Side-chain swaps in an antibody Fv against glutaredoxin

The target is glutaredoxin: MNIFSKDTDKGKHVSGIDRGKIVMYGLSTCVWCKKTKKLLTDLGVDFEYVFVDLLEEEEKSNAIKQVSRFNPSVSFPTTILNDEKAIVGFKEKQIREALGF

The starting Fv, numbered sequentially along its heavy (H:) and light (L:) chains, is: VH: QVQLVESGGGVVRPGRSLRLSCAASGFTLSEDGMNWVRQAPGKGLEWVAYIDYEGDEKYYRDSVKGRFTISRDDSKNTLYLQMNSLRTEDTAVYYCARGYHWGDDEEILGFFFDVWGLGTTVTVSS VL: DIVMTQSPLSLSVTPGEPASISCRSSQSLLKSNGFDTLDWYLQKPGHSPQLLIYLALLRASGVPDRFSGSGSGTEYTLKISRVEAEDVGVYYCMQSVTPPPTFGQGTKLEIK

Predicted starting complex, target first:
């Protein structure tokens, strides 16, 4: 239904091994967000990433509200796992453990 | 429930010292940056000092720099403000407040206080 | 330091009616990453401040949806869609884009 509201120029799905639902929210200019994206890519997991700074005003507001549900600080990267838990920051060890590596 | 309770306020003469304590319950200080904010009688709010979750970074407003020292004791889950060389303009209710911390592995958007203590009153008069 | 100017400095509202409080900053609070670092606090009589709105838009935990924040750049607004008796107190805006964080002078809200 809402395919083009989810995967336009401001975000991308990366195909990989199913280790649960993984969505990384970040900023396109943030070094830590780039490192987290690279880590998830190198682990070969299926995940989605969203660069919030590239979203238009309504989508940006909705993304910020989504992040704030799991990370009230609204800092980046925020990696949301299974719509239940967030890993905040570039936390290589925590990410590996949460995904079973 | 998350709670912050300050103590150590009182009435002192100019040039003296006081040490404020802020006891946290319902959360672990070691995970959060902490602040002191004050409010002079009949006045608005004024930020005083910040300490990060590791205790490595400390920041102060210019008017208290060199006189006040913020510190934390994570084993007691307690924040402190050592106030030396007190002046009449330091008279205020002092609140401790939880701010969100900045890790060196993340980028933040803002700096806001989501939990506030009850306040402790410091009066500096001759 | 960034100066924060609130208006009105006091207002009296009939219960059930809307209220609106403005906050203006001496410099833009819109960061280069596209976000506004403007927050709203309420200090009820005899109590410490409590966070209402952060990042101009987001309601803090437990804050009723009758409270909303809007604005960008140098102009921000806190709205209460239907004022209740428990909303009395002093409202403060605060900026955190440039240290030190600075507050507005406060807006006292009373019930008619």
């Amino acid at each position: 239904m809402n395919i083009f509201s989810k995967d336009t120029d401001k975000g991308k799905h990366v195909s990989g091994i199913d280790r649960g639902k993984i969505v990384m929210y970040g900023l396109s200019t943030c070094v830590w967000c780039k490192k987290t994206k690279k880590l998830l890519t190198d682990l070969g997991v299926d995940f989605e990433y969203v660069f919030v700074d590239l979203l238009e005003e309504e989508e940006k507001s909705n993304a910020i509200k989504q992040v704030s549900r799991f990370n009230p600080s609204v800092s980046f990267p925020t990696t949301i796992l299974n719509d239940e838990k967030a890993i905040v920051g570039f936390k290589e060890k925590q990410i590996r453990e949460a995904l079973g590596f | 429930q998350v709670q912050l309770v300050e103590s150590g306020g009182g009435v002192v003469r100019p040039g003296r010292s006081l040490r404020l304590s802020c006891a946290a319950s319902g959360f672990t200080l070691s995970e959060d940056g902490m602040n002191w904010v004050r409010q002079a009688p009949g006045k608005g709010l004024e930020w005083v000092a910040y300490i990060d979750y590791e205790g490595d970074e400390k920041y102060y407003r210019d008017s208290v720099k060199g006189r006040f020292t913020i510190s934390r004791d994570d084993s007691k889950n307690t924040l402190y403000l050592q106030m030396n060389s007190l002046r009449t303009e330091d008279t205020a209710v002092y609140y401790c407040a939880r701010g969100y911390h900045w890790g060196d592995d993340e980028e933040i958007l803002g700096f806001f206080f989501d939990v506030w203590g009850l306040g402790t009153t410091v009066t500096v008069s001759s | 330091d960034i100066v924060m100017t609130q208006s009105p400095l006091s207002l009296s509202v009939t219960p059930g009616e809307p209220a609106s409080i403005s906050c203006r900053s001496s410099q833009s609070l819109l960061k280069s990453n596209g976000f506004d670092t403007l927050d709203w606090y309420l200090q009820k009589p005899g109590h410490s401040p409590q966070l209402l709105i952060y990042l101009a838009l987001l309601r803090a935990s437990g804050v009723p949806d009758r409270f909303s924040g809007s604005g960008s750049g140098t102009e921000y607004t806190l709205k209460i869609s239907r004022v209740e008796a428990e909303d009395v107190g002093v409202y403060y805006c605060m900026q955190s884009v440039t240290p030190p964080p600075t507050f507005g002078q406060g807006t006292k809200l009373e019930i008619k």

Every structure and binding outcome here is a computed prediction, not a measurement.

Problem: How does H:p.Asp105Pro/L:p.Leu58Ile compare with the start?

Solution: It is inferior by the score, with no reliable pose. In CDR-H3, H:Asp105 forms a salt bridge with target Lys91 and a backbone hydrogen bond with Phe90 (unprefixed residues are the target's). Proline lacks both the charge and an amide hydrogen, a plausible cost, though the light-chain swap may also disturb packing on Ile64 and Lys65.

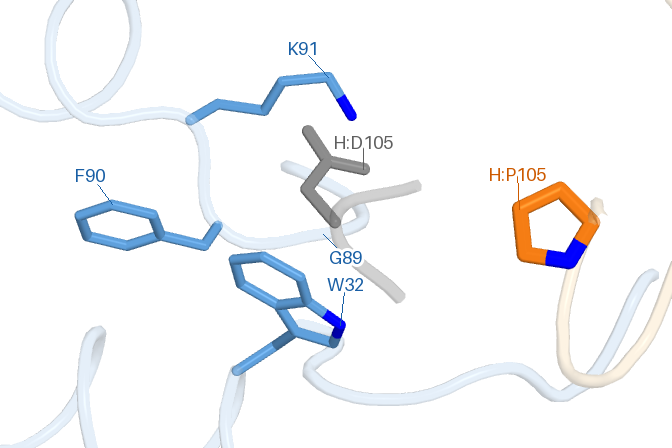
H:p.Asp105Pro, old side chain gray and new orange, with target Trp32, Phe90 and Lys91 in blue. Each close-up shows one of several predicted models, with close polar atoms joined by dashes; only those that persist from model to model count as bonds in the text.

Problem: What does L:p.Asn33Lys/L:p.Leu55Phe do to the start?

Solution: This variant is inferior, and its placement is uncertain. L:Asn33 grazes Lys60, which might repel a lysine, while phenylalanine may crowd the spot where L:Leu55 meets Val74.

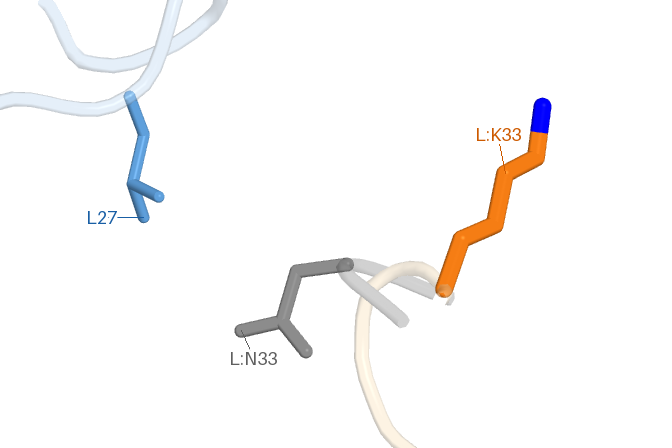
L:p.Asn33Lys beside target Leu27.

Problem: How does H:p.Tyr100Pro/H:p.Asp105Phe fare?

Solution: Superior by the score, it becomes the running best. H:Phe105 gives up the salt bridge but keeps the backbone bond to Phe90 and lies against Trp32 and Phe90, aromatic neighbours that probably suit a ring better than a carboxylate. H:Pro100 loses tyrosine's contacts with Pro72 and Ser73.

Elsewhere, L:Gly34 gains a backbone hydrogen bond to Lys60, L:Leu57 reaches Ile64, and H:Asp104 loses its bond to Trp32. Neither swap can be credited alone.

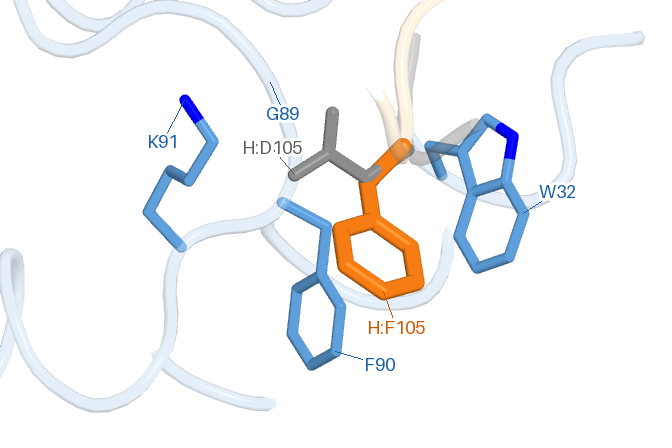
H:p.Asp105Phe with target Trp32, Phe90 and Lys91.

Problem: What follows from adding H:p.Glu106Leu/L:p.Asn33Lys/L:p.Tyr54Trp to the running best?

Solution: The result is far inferior, with no dependable pose. Leucine cannot reproduce the hydrogen bond from H:Glu106 to Ser75, and tryptophan lacks the hydroxyl that framework residue L:Tyr54 offers the Pro72 backbone. Either loss could matter.

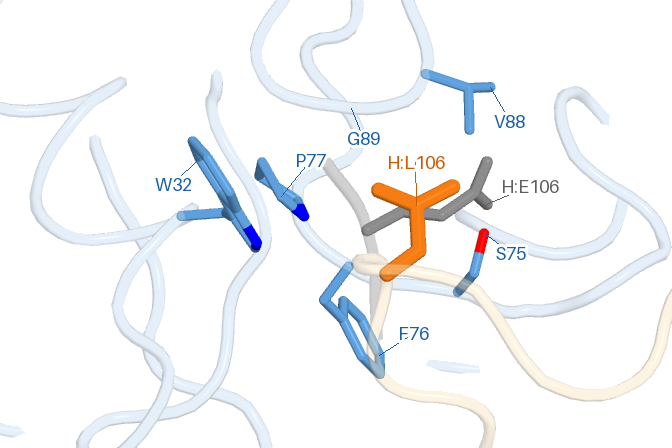
H:p.Glu106Leu with target Ser75 and Val88.

Problem: How does H:p.Gly103Tyr/L:p.Pro101Ile compare?

Solution: It is far inferior and cannot be placed confidently. Neither original residue steadily touches the target, so contacts do not explain this; the CDR3 loops may change shape.

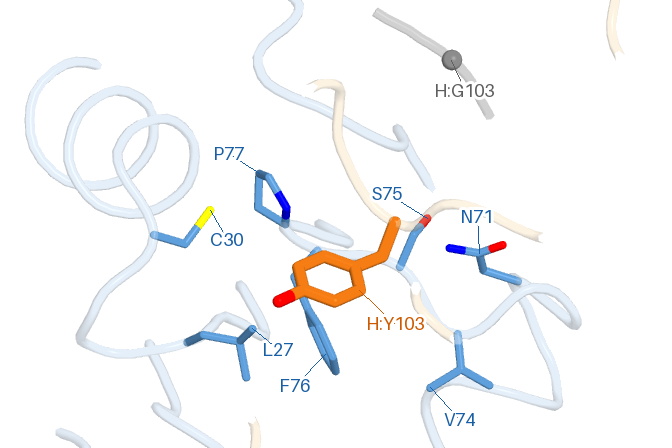
H:p.Gly103Tyr with target Val74, Ser75 and Phe76.

Problem: What comes of H:p.Leu109Val/L:p.Phe35Thr/L:p.Leu57Arg?

Solution: By the score it is far inferior, its pose unresolved. H:Leu109 rests on Val74 and Phe76, and L:Phe35 on Val52, Lys60 and Ile64. Smaller residues probably cover these surfaces poorly, while arginine brings charge toward nonpolar Ile64.

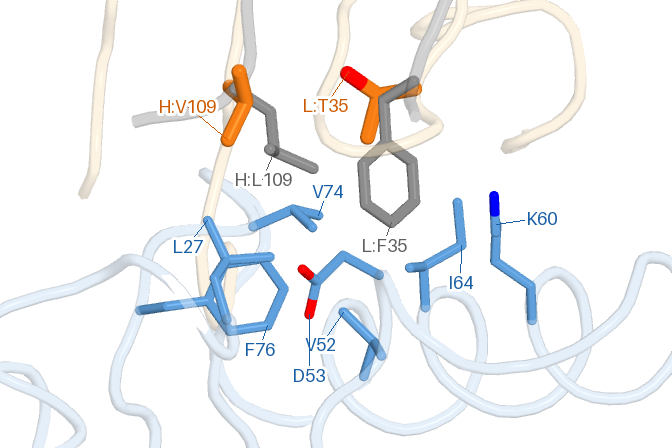
H:p.Leu109Val/L:p.Phe35Thr with target Val52, Ile64, Val74 and Phe76.

Problem: Where does H:p.Phe112Val/L:p.Leu57His/L:p.Leu58Ser stand?

Solution: This variant is also far inferior, without a trustworthy pose. The two CDR-L2 leucines cover helical Ile64, and H:Phe112 contacts Ser73. More polar or smaller replacements plausibly weaken that packing.

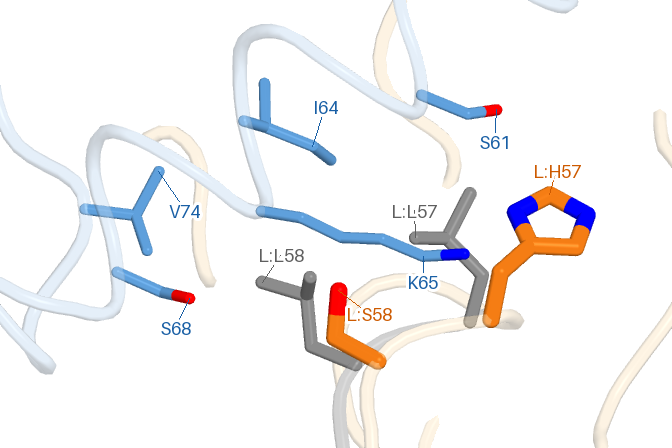
L:p.Leu57His/L:p.Leu58Ser with target Ile64, Lys65 and Ser68.

Problem: What is the effect of H:p.Gly103Tyr/L:p.Ser32Leu?

Solution: The pair is inferior. H:Tyr103 only brushes Lys91, L:Leu32 finds no lasting partner, and L:Leu57 leaves Ile64. The added bulk appears to buy little.

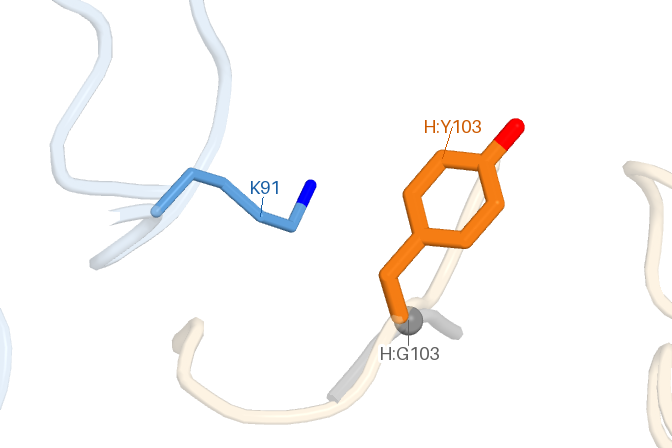
H:p.Gly103Tyr beside target Lys91.

Problem: How does L:p.Gly34Glu/L:p.Tyr54Phe perform?

Solution: It proves far inferior, with uncertain docking. Phenylalanine keeps the ring but drops the hydroxyl that bonds to Pro72. Glutamate may also disfavor the backbone shape that lets L:Gly34 bond to Lys60.

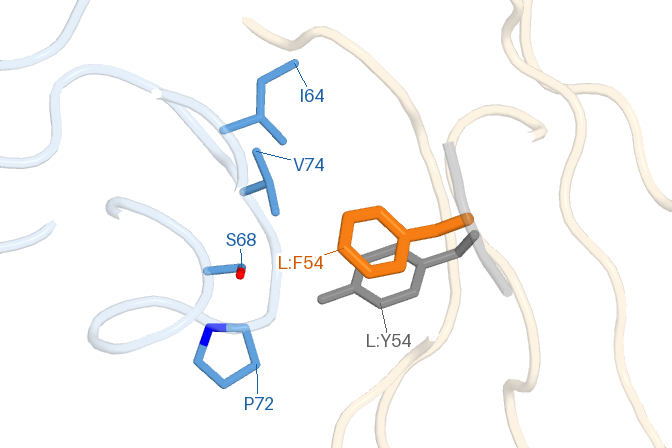
L:p.Tyr54Phe with target Pro72 and Val74.

Problem: What happens with H:p.Phe105Asp/H:p.Glu107Asp/L:p.Phe35Leu?

Solution: The variant is far inferior and lacks a credible pose. Two interface rings disappear. H:Glu107, which lies against Leu27 and Cys30 and pairs its backbone with Phe76, also gets shorter, perhaps losing reach despite keeping its charge.

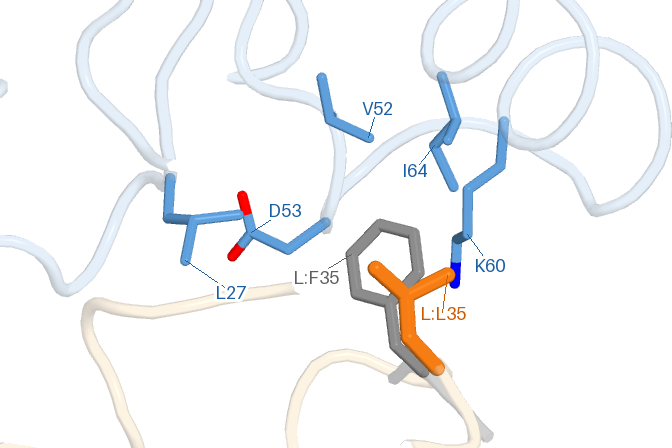
L:p.Phe35Leu with target Val52, Lys60 and Ile64.

Problem: How does L:p.Gly34Gln/L:p.Leu57Thr compare?

Solution: It is inferior by the score. L:Gln34 loses the backbone bond to Lys60, and L:Thr57 loses Ile64. New contacts link H:Pro100 and H:His101 to Ser73 and L:Leu58 to Ser61, but apparently cannot compensate, especially as H:Phe112, L:Tyr54 and L:Leu55 lose their interactions with the Pro72 to Val74 loop.

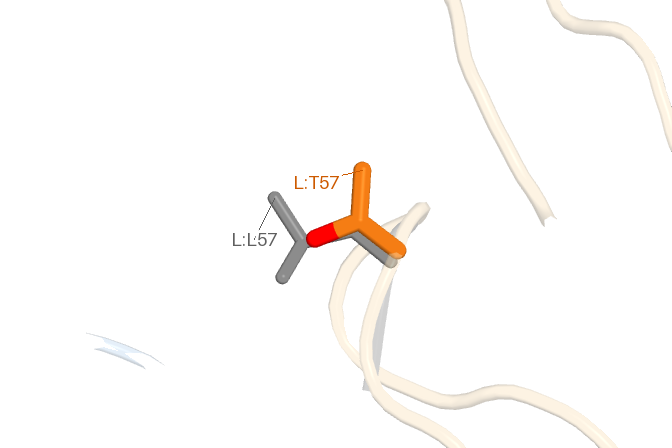
L:p.Leu57Thr, with no target residue close enough to draw.

Problem: What does L:p.Tyr54Asp/L:p.Leu58Thr yield?

Solution: A far inferior variant results, with no settled pose. Aspartate cannot normally donate a hydrogen bond to the Pro72 backbone, and threonine offers Ile64 and Lys65 less nonpolar surface. Both may contribute.

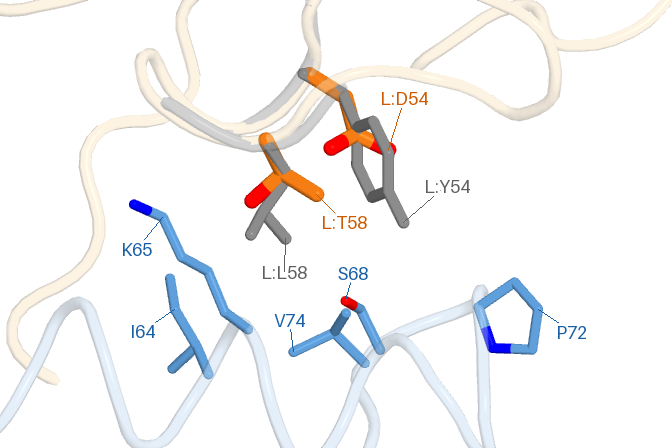
L:p.Tyr54Asp/L:p.Leu58Thr with target Ile64, Lys65 and Pro72.

Problem: How does H:p.Phe105Trp/H:p.Leu109Glu/L:p.Tyr54Gln fare?

Solution: It is far inferior, and its geometry is unreliable. Burying glutamate against Val74 and Phe76 is probably costly. Tryptophan may also crowd Trp32 and Phe90, and glutamine may fall short of Pro72.

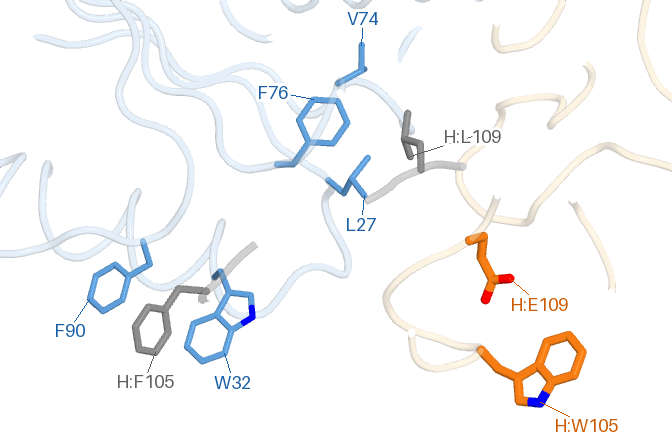
H:p.Phe105Trp/H:p.Leu109Glu with target Trp32, Val74, Phe76 and Phe90.

Problem: What about H:p.Leu109Phe/L:p.Leu57Lys/L:p.Leu58Gly?

Solution: Again the variant is far inferior, with no firm placement. Phenylalanine stays nonpolar but may fit poorly beside Phe76, and both leucines covering Ile64 are gone.

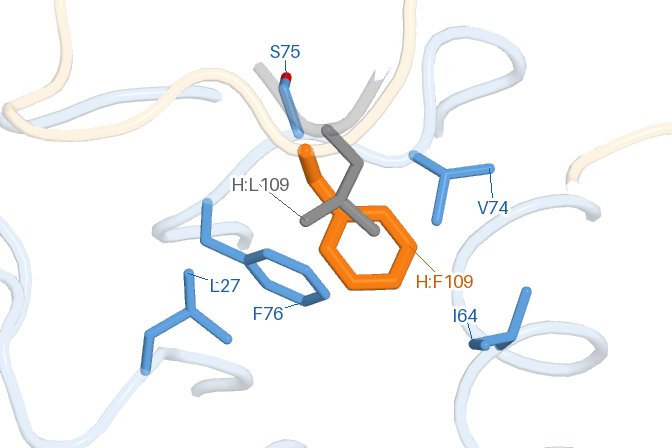
H:p.Leu109Phe with target Leu27, Val74 and Phe76.

Problem: Where does H:p.Phe105Ile/H:p.Glu106Trp/L:p.Leu57Met land?

Solution: The score marks it far inferior, and the pose is doubtful. Isoleucine removes the ring beside Trp32 and Phe90, tryptophan may be too large near Ser75, and methionine may fit Ile64 differently.

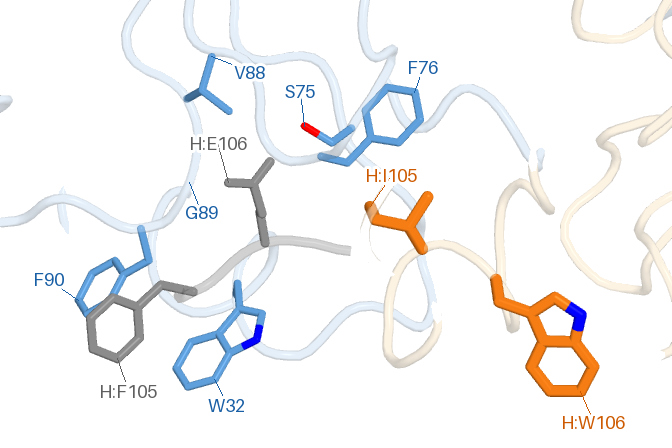
H:p.Phe105Ile/H:p.Glu106Trp with target Trp32, Ser75 and Phe90.

Problem: How does H:p.Leu109Gln/L:p.Leu57Ile perform?

Solution: This pair is far inferior, with no convincing pose. A polar amide seems ill suited to Val74 and Phe76, though isoleucine's different branching beside Ile64 could share the blame.

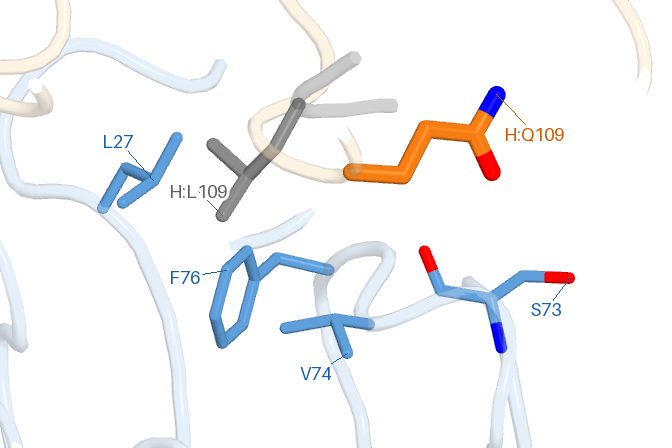
H:p.Leu109Gln with target Leu27, Val74 and Phe76.

Problem: What comes of H:p.Glu106Thr/H:p.Ile108Gly/L:p.Asn33Gly?

Solution: It is far superior by the score and becomes the running best. H:Thr106 trades a hydrogen bond to Ser75 for packing against Ser75 and Val88. H:Gly108 only skims Ser75, where isoleucine rested, while H:His101 and H:Trp102 gain backbone hydrogen bonds to Ser73 and Ser75 respectively, the tryptophan also packing there. L:Gly33 exchanges a glancing contact with Asp53 for a backbone bond to Lys60. L:Leu57 loses Ile64.

Smaller residues plausibly let both loops settle against the target, though the three effects cannot be separated.

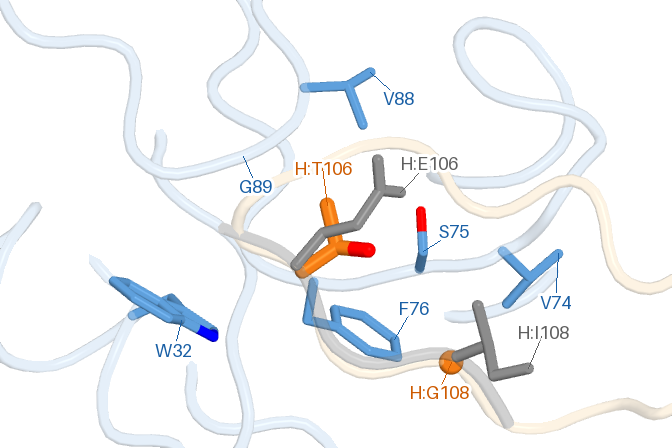
H:p.Glu106Thr/H:p.Ile108Gly with target Val74, Ser75 and Val88.

Problem: What follows from adding H:p.Gly110Ile/L:p.Gly34Ala/L:p.Leu58Val?

Solution: The outcome is far inferior, with no reliable pose. Valine shortens a side chain spanning Ile64, Lys65 and Ser68. Neither glycine makes much contact, but replacing them may restrict their loops.

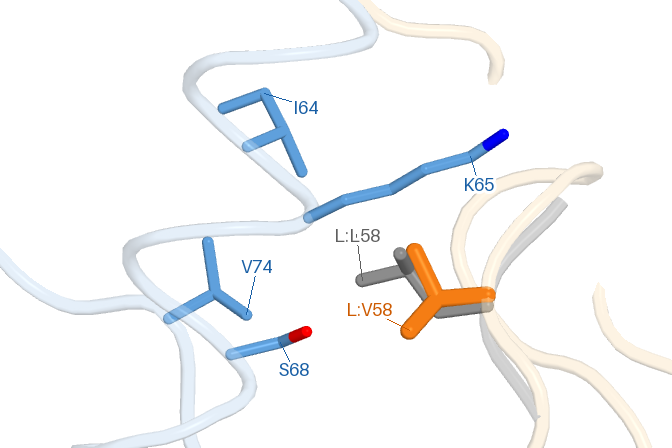
L:p.Leu58Val with target Ile64, Lys65 and Ser68.

The best design overall carries H:p.Tyr100Pro/H:p.Asp105Phe/H:p.Glu106Thr/H:p.Ile108Gly/L:p.Asn33Gly. It is far superior to the start by the score, and its interface is predicted with moderate confidence.

Its sequence is: VH: QVQLVESGGGVVRPGRSLRLSCAASGFTLSEDGMNWVRQAPGKGLEWVAYIDYEGDEKYYRDSVKGRFTISRDDSKNTLYLQMNSLRTEDTAVYYCARGPHWGDFTEGLGFFFDVWGLGTTVTVSS VL: DIVMTQSPLSLSVTPGEPASISCRSSQSLLKSGGFDTLDWYLQKPGHSPQLLIYLALLRASGVPDRFSGSGSGTEYTLKISRVEAEDVGVYYCMQSVTPPPTFGQGTKLEIK

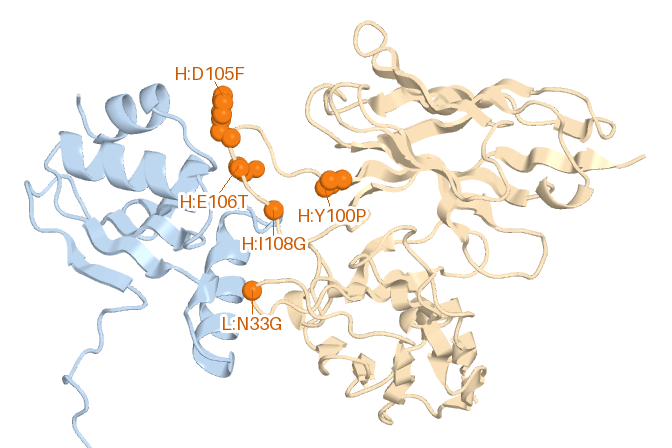
The final complex, target pale blue and binder pale orange, with side chains changed from the start as orange spheres.

Against this target, the predictions favor a CDR-H3 whose backbone bonds to Ser73, Ser75, Phe76 and Phe90. Around those bonds they favor a phenyl ring at H:105 against Trp32 and Phe90, compact threonine at H:106, glutamate at H:107, leucine at H:109 beside Phe76, and phenylalanine at H:112, with flexible glycines at H:108 and L:33. On the light chain, they favor nonpolar L:Phe35 and L:Leu58 over Ile64, L:Leu57 along Lys65, L:Leu55 on Val74, and the L:Tyr54 hydroxyl at Pro72.

They disfavor variants that add bulk at H:103, replace L:Gly34, or disturb H:Leu109, L:Phe35, L:Tyr54 or the CDR-L2 leucines, even with similar residues. Because every variant combines swaps, each single-position preference remains an inference.